Side-chain substitutions at a nanobody–glutaredoxin interface

The target is glutaredoxin: MPAIDIYTQPGCPYCIRAVRLLTQKGVPFNEINAPHGTPERAESTSRSGGRTTVPQIFIDNTPIGGCDDLMALERAGRLDTLLGKD

The starting binder is a 118-residue nanobody: QVQLQESGGGLVQAGGSLRLSCAASGTIRKFYYEGWYRQAPGKERELVAGIFDDGETIYADSVKSRFTISRDNAKNTVYLQMNSLKPEDTAVYYCAAARDPDDPLEYWGQGTQVTVSS

The site centres on the target's helical residues P13, Y14, I16, R17 and R20. Binder residues Y32, Y33, F52 and I58 cover its nonpolar part, D54 and E56 pair with its arginines, and CDR3 reaches target D68. Numbering is sequential along each chain, not by an antibody scheme. All structures and outcomes here are computed predictions, not measurements. Each step modifies the best design so far, called the parent sequence, which only an improved variant replaces.

With F52V and D102L, predicted binding weakens sharply. Binder F52 lies against target P13, Y14 and R17 in the parent, whereas the variant cannot be placed reliably. Losing the ring may be responsible, but the substitutions are not separated.

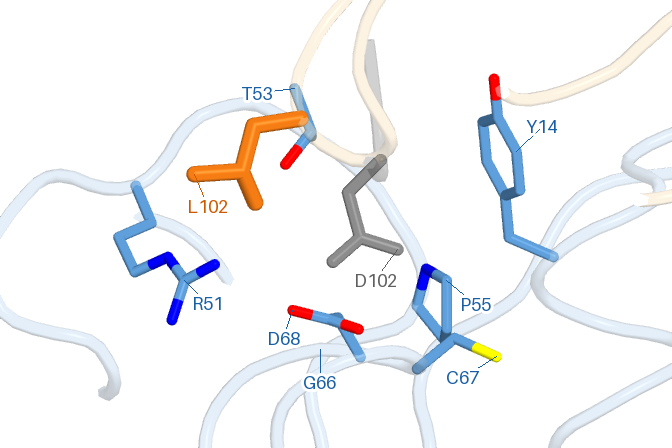
D102L overlaid on the earlier pose near target Y14, T53 and D68, with the old side chain gray, the new orange and target residues blue. The close-ups each come from a single predicted structure, whose polar contacts are dashed; some don't hold up in repeat predictions, and the text doesn't count them.

Consider Y33N with E56G. Relative to the parent sequence, predicted affinity is lowered. The pair removes a ring covering target P13 and Y14 and a carboxylate bridging target R17 and R20, and no dependable binding mode emerges.

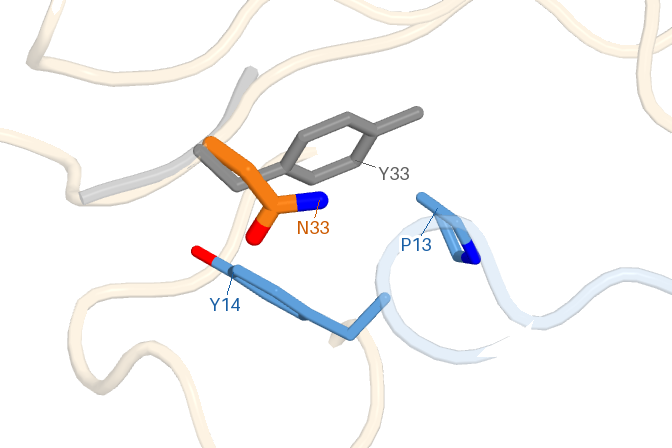
Y33N beside target P13 and Y14.

With I58G and A98V, the modelled binder appears to bind far less tightly. Its placement is uncertain, but glycine has no side chain to replace I58 against target P13 and I16. Binder A98 only grazes target Y14 in the parent.

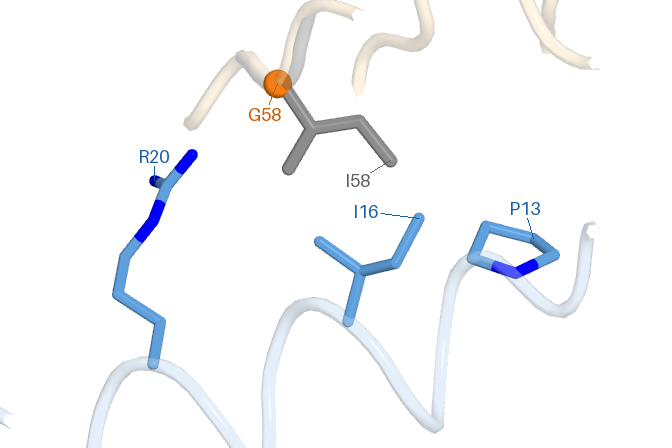
I58G overlaid on the earlier pose, near target P13, I16 and R20.

Bearing F52V and D102W, the binder is predicted to bind much less strongly. Again no reliable pose results. Removing binder D102 from beside target D69 might relieve repulsion, yet neither pairing with F52V shows a benefit.

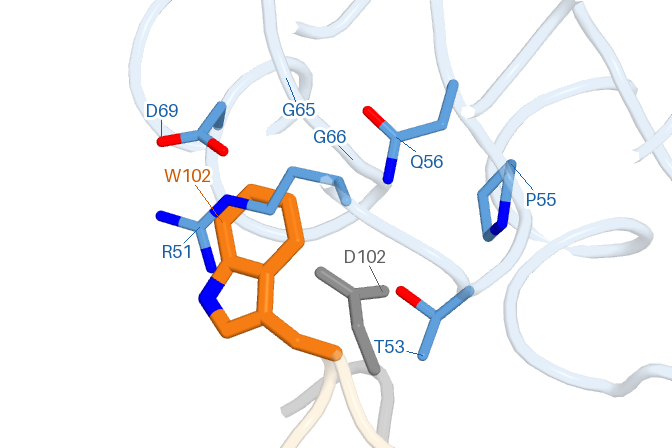
D102W near target T53, G66 and D69.

In predicted binding, the T57A and D103V variant is essentially unchanged. Both positions keep their backbone hydrogen bonds, to target R20 and Y14 respectively, which may explain the tolerance. Binder D102 gains contacts with target C67 and D68 without evident advantage, and the parent stands.

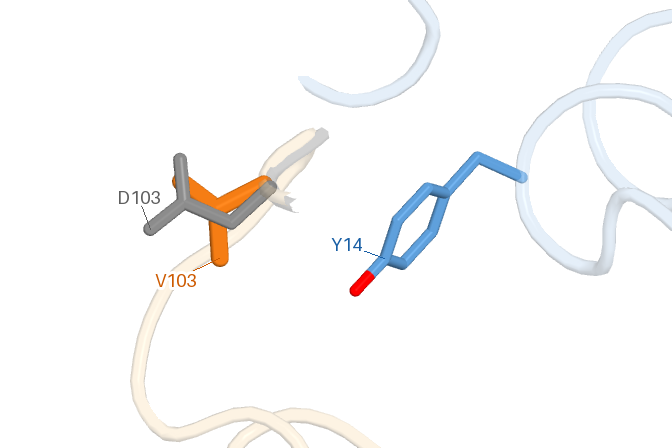
D103V beside target Y14.

With Y33R and I58L, computed binding falls steeply, and the complex is poorly defined. A charge replaces the ring over target P13 and Y14, while the side chain against target P13 and I16 changes its branching. Either could disturb the nonpolar fit.

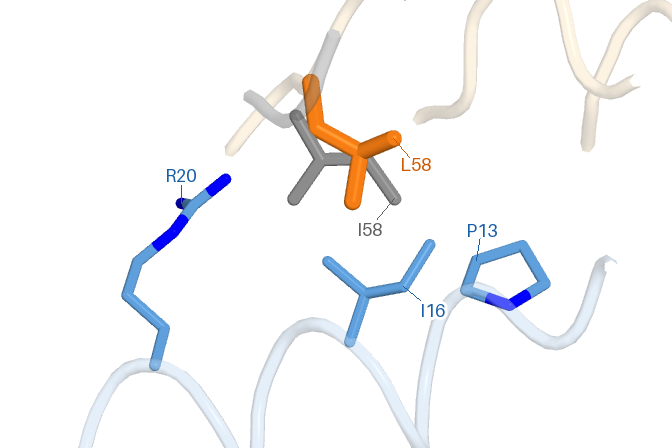
I58L near target P13, I16 and R20.

Consider Y32K with P101S. Predicted affinity is raised, and both enter the parent sequence. Binder position 32 trades packing on target Y14 and a hydrogen bond to R17 for a backbone hydrogen bond to Y14. Where proline merely rests against target D68, serine hydrogen-bonds to it and also meets Y14. Binder D103 gives up its bond to Y14 for a salt bridge with target R41 and packing on T53 and V54, suggesting that CDR3 resettles.

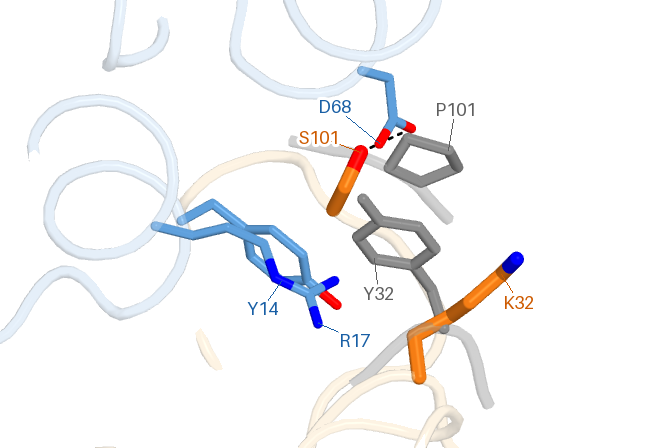
Y32K and P101S with target Y14, R17 and D68.

With Y33F and S101G, the modelled binder appears to bind about as tightly, and neither is kept. Phenylalanine still covers target P13 and Y14, so the tyrosine hydroxyl seems dispensable. Glycine forfeits the hydrogen bond to target D68 at no obvious net cost.

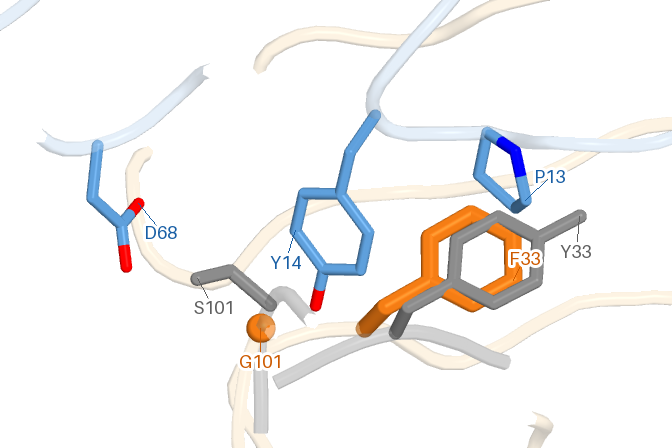
Y33F and S101G with target P13, Y14 and D68.

Bearing K32L and D102Y, the binder is expected to bind less strongly. The tyrosine hydrogen-bonds to target D69 and the G66 backbone, but position 32 loses its bond to target Y14. Binder D103 also leaves target R41, T53 and V54, and these losses plausibly outweigh the gains.

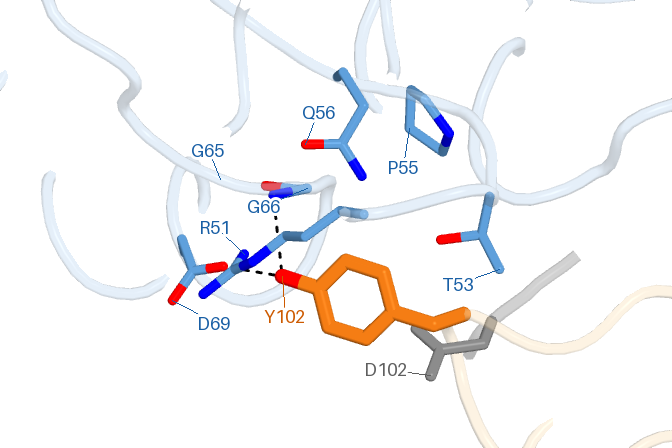
D102Y near target T53, G66 and D69.

In predicted binding, the Y33I and E56D variant is improved, and it becomes the parent sequence. Isoleucine keeps target P13 but releases Y14, while the shorter acid retains both arginine salt bridges. Binder L47 now reaches target G11 and P13, and binder D102 reaches target C12, although K32 and S101 lose their hydrogen bonds to the target. The smaller side chains may let the binder seat differently.

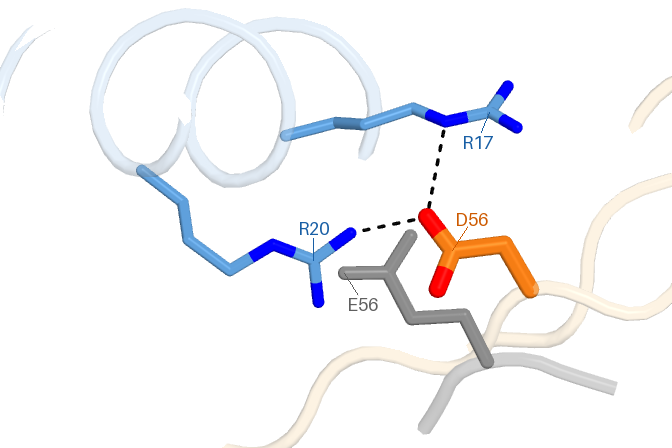
E56D with target R17 and R20.

With I33Y and D54E, predicted binding weakens. Both positions keep their partners, target P13 and R17. Binder K32 and S101 recover their hydrogen bonds, but K32 loses a salt bridge to target D68, and binder L47 leaves target G11 and P13. Added bulk may undo the new seating.

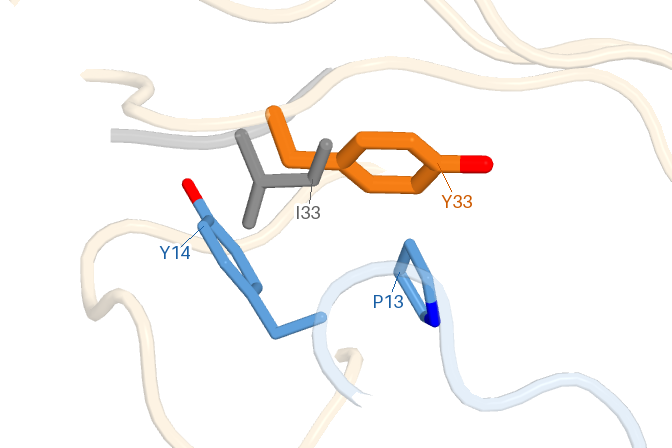
I33Y beside target P13 and Y14.

Consider A98M with D102S. Computed affinity is lowered relative to the parent sequence. There, binder D102 lies against target C12, P13 and Y14 and hydrogen-bonds to the Y14 backbone. Serine sustains none of this, methionine only brushes Y14, and binder K32 loses its salt bridge.

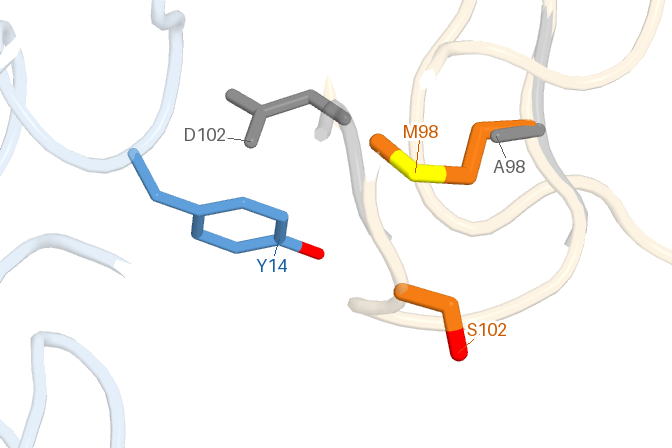
D102S and A98M near target Y14, with the old binder overlaid on the new pose.

With D56S and D102S, the modelled binder appears to bind far less tightly. Position 102 again disengages, and position 56 exchanges salt bridges with target R17 and R20 for a hydrogen bond to R17. The steeper decline than in the previous step suggests that this charge matters.

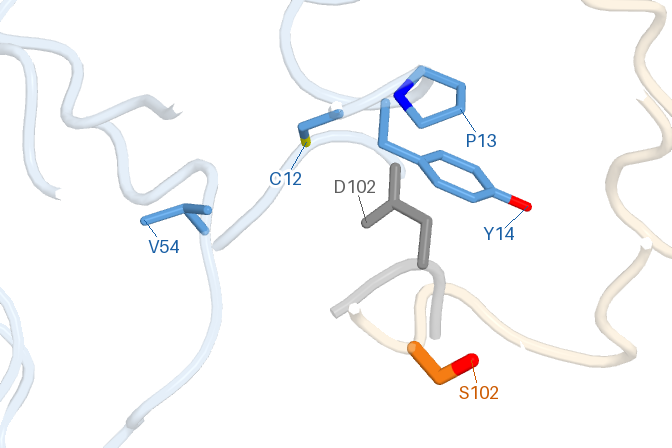
D102S near target C12, P13, Y14 and V54.

Bearing D56E and I58P, the binder is predicted to bind much less strongly. Both positions keep their partners, but binder T57 loses its backbone hydrogen bond to target R20, and D102 slips off target C12 and P13. Proline may distort the neighbouring backbone, although its effect is not isolated.

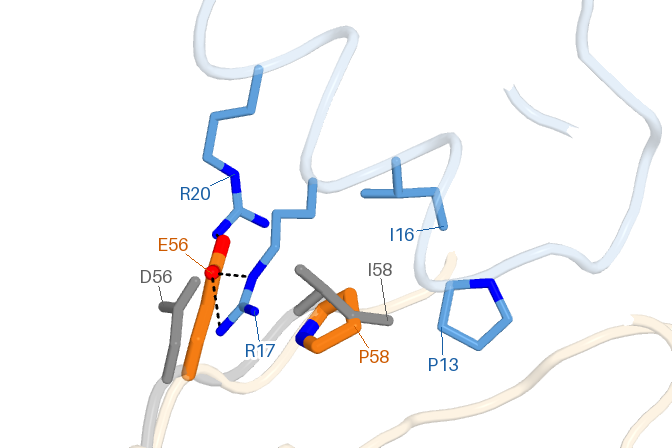
I58P and D56E with target P13, I16, R17 and R20.

In predicted binding, the D54S and T57D variant is severely impaired. Position 57 keeps its backbone bond to target R20, while the salt bridge from position 54 to target R17 becomes a hydrogen bond. A nearby acid apparently cannot replace one that pairs directly with the arginine.

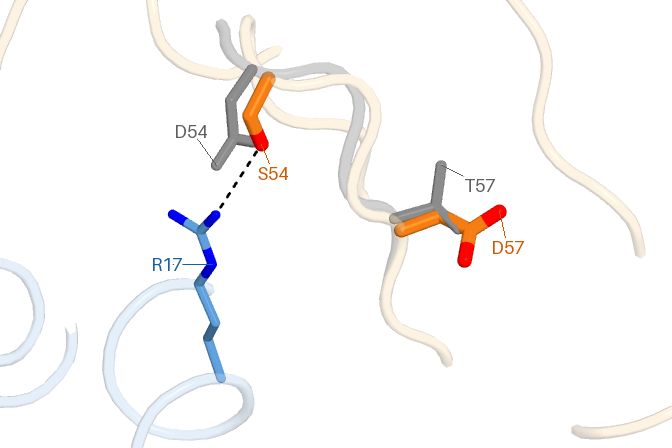
D54S and T57D with target R17.

With D54N and D100E, computed binding weakens greatly. Asparagine resembles aspartate in shape but is neutral, and only hydrogen-bonds to target R17, again implicating charge. The glutamate finds no lasting partner, and binder D102 loses contacts with target C12, P13 and the Y14 backbone.

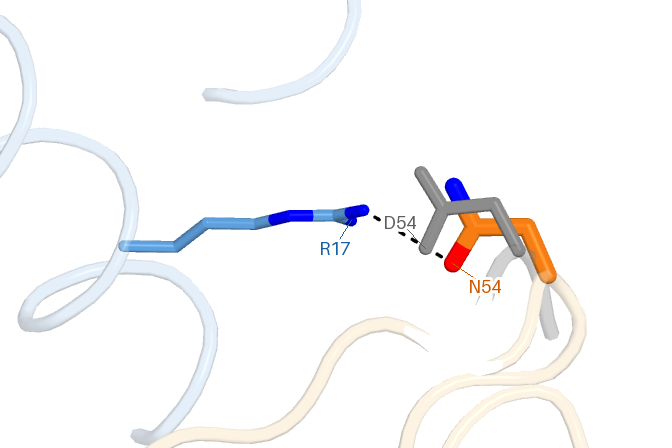
D54N beside target R17.

Consider F52V with D103H. Predicted affinity is much lowered. Valine still touches target R17 but no longer reaches P13 or Y14. Histidine abandons the aspartate's salt bridge to target R41 and its hydrogen bonds to target Q9 and H36, so nonpolar and polar contacts are lost together.

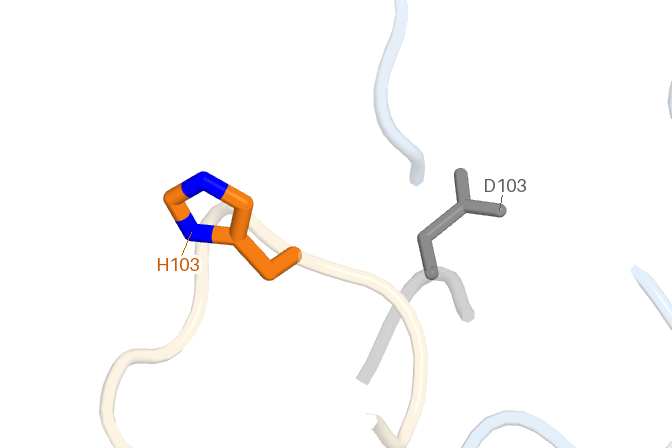
D103H with the old binder overlaid on the new pose and no target residue close enough to draw.

With I33W and D102S, the modelled binder appears to bind less tightly. Tryptophan adds contact with target Y14, but serine again disengages, binder L47 leaves target G11, and binder D103 leaves target H36. The larger ring evidently does not compensate.

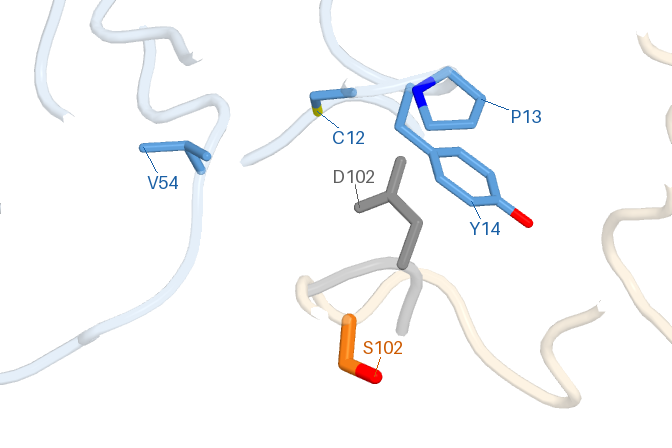
D102S with target C12, P13, Y14 and V54.

Bearing D102G and P104D, the binder is predicted to bind more strongly, and both are kept. Glycine only skims target Y14, but the new aspartate hydrogen-bonds to target Q9 and H36, where proline has no steady partner. Binder K32 and S101 regain contacts with target Y14, and D103 adds a backbone bond to target Q9, although K32 leaves target D68 and L47 leaves target G11 and P13. Glycine's flexibility may help the loop present its acids.

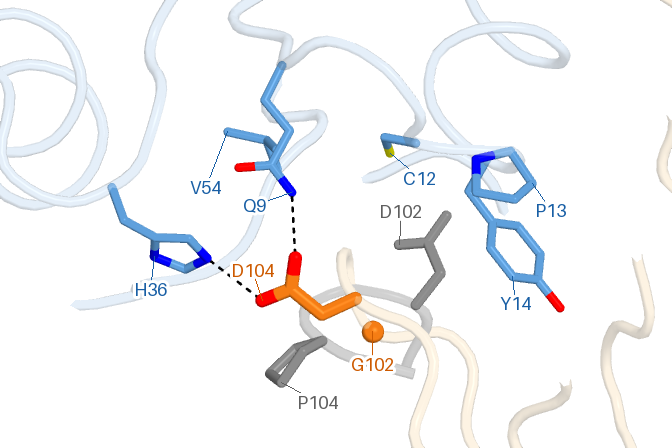
D102G and P104D near target Q9, Y14 and H36.

This variant is the best overall and is predicted to bind far better than the start, with a confidently modelled interface. It carries Y32K, Y33I, E56D, P101S, D102G and P104D: QVQLQESGGGLVQAGGSLRLSCAASGTIRKFKIEGWYRQAPGKERELVAGIFDDGDTIYADSVKSRFTISRDNAKNTVYLQMNSLKPEDTAVYYCAAARDSGDDLEYWGQGTQVTVSS

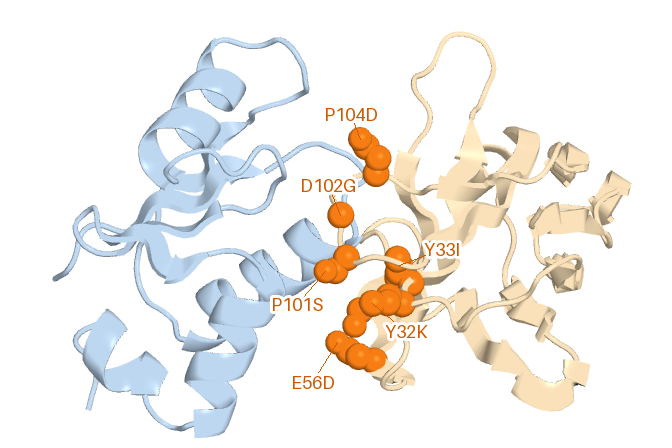
The final complex, with the target pale blue, the binder pale orange and side chains that differ from the start as orange spheres.

The predictions favor a binder that covers target P13, Y14 and I16 with nonpolar side chains: an aromatic ring at binder position 52 and isoleucines at 33 and 58. Beside these, they favor aspartates at 54 and 56 facing target R17 and R20, with the backbone at 57 free to bond to R20. In CDR3 they favor aspartates at 103 and 104, directed toward target R41, Q9 and H36. Lysine at 32 and serine at 101 are favored together, although the serine seems replaceable.

They disfavor variants that neutralize 54 or 56, shrink 52 to valine, put asparagine or arginine at 33, or replace the isoleucine at 58. Removing the aspartate at 102 is favorable only as glycine alongside P104D. Because every step changes two residues, these individual preferences remain inferences.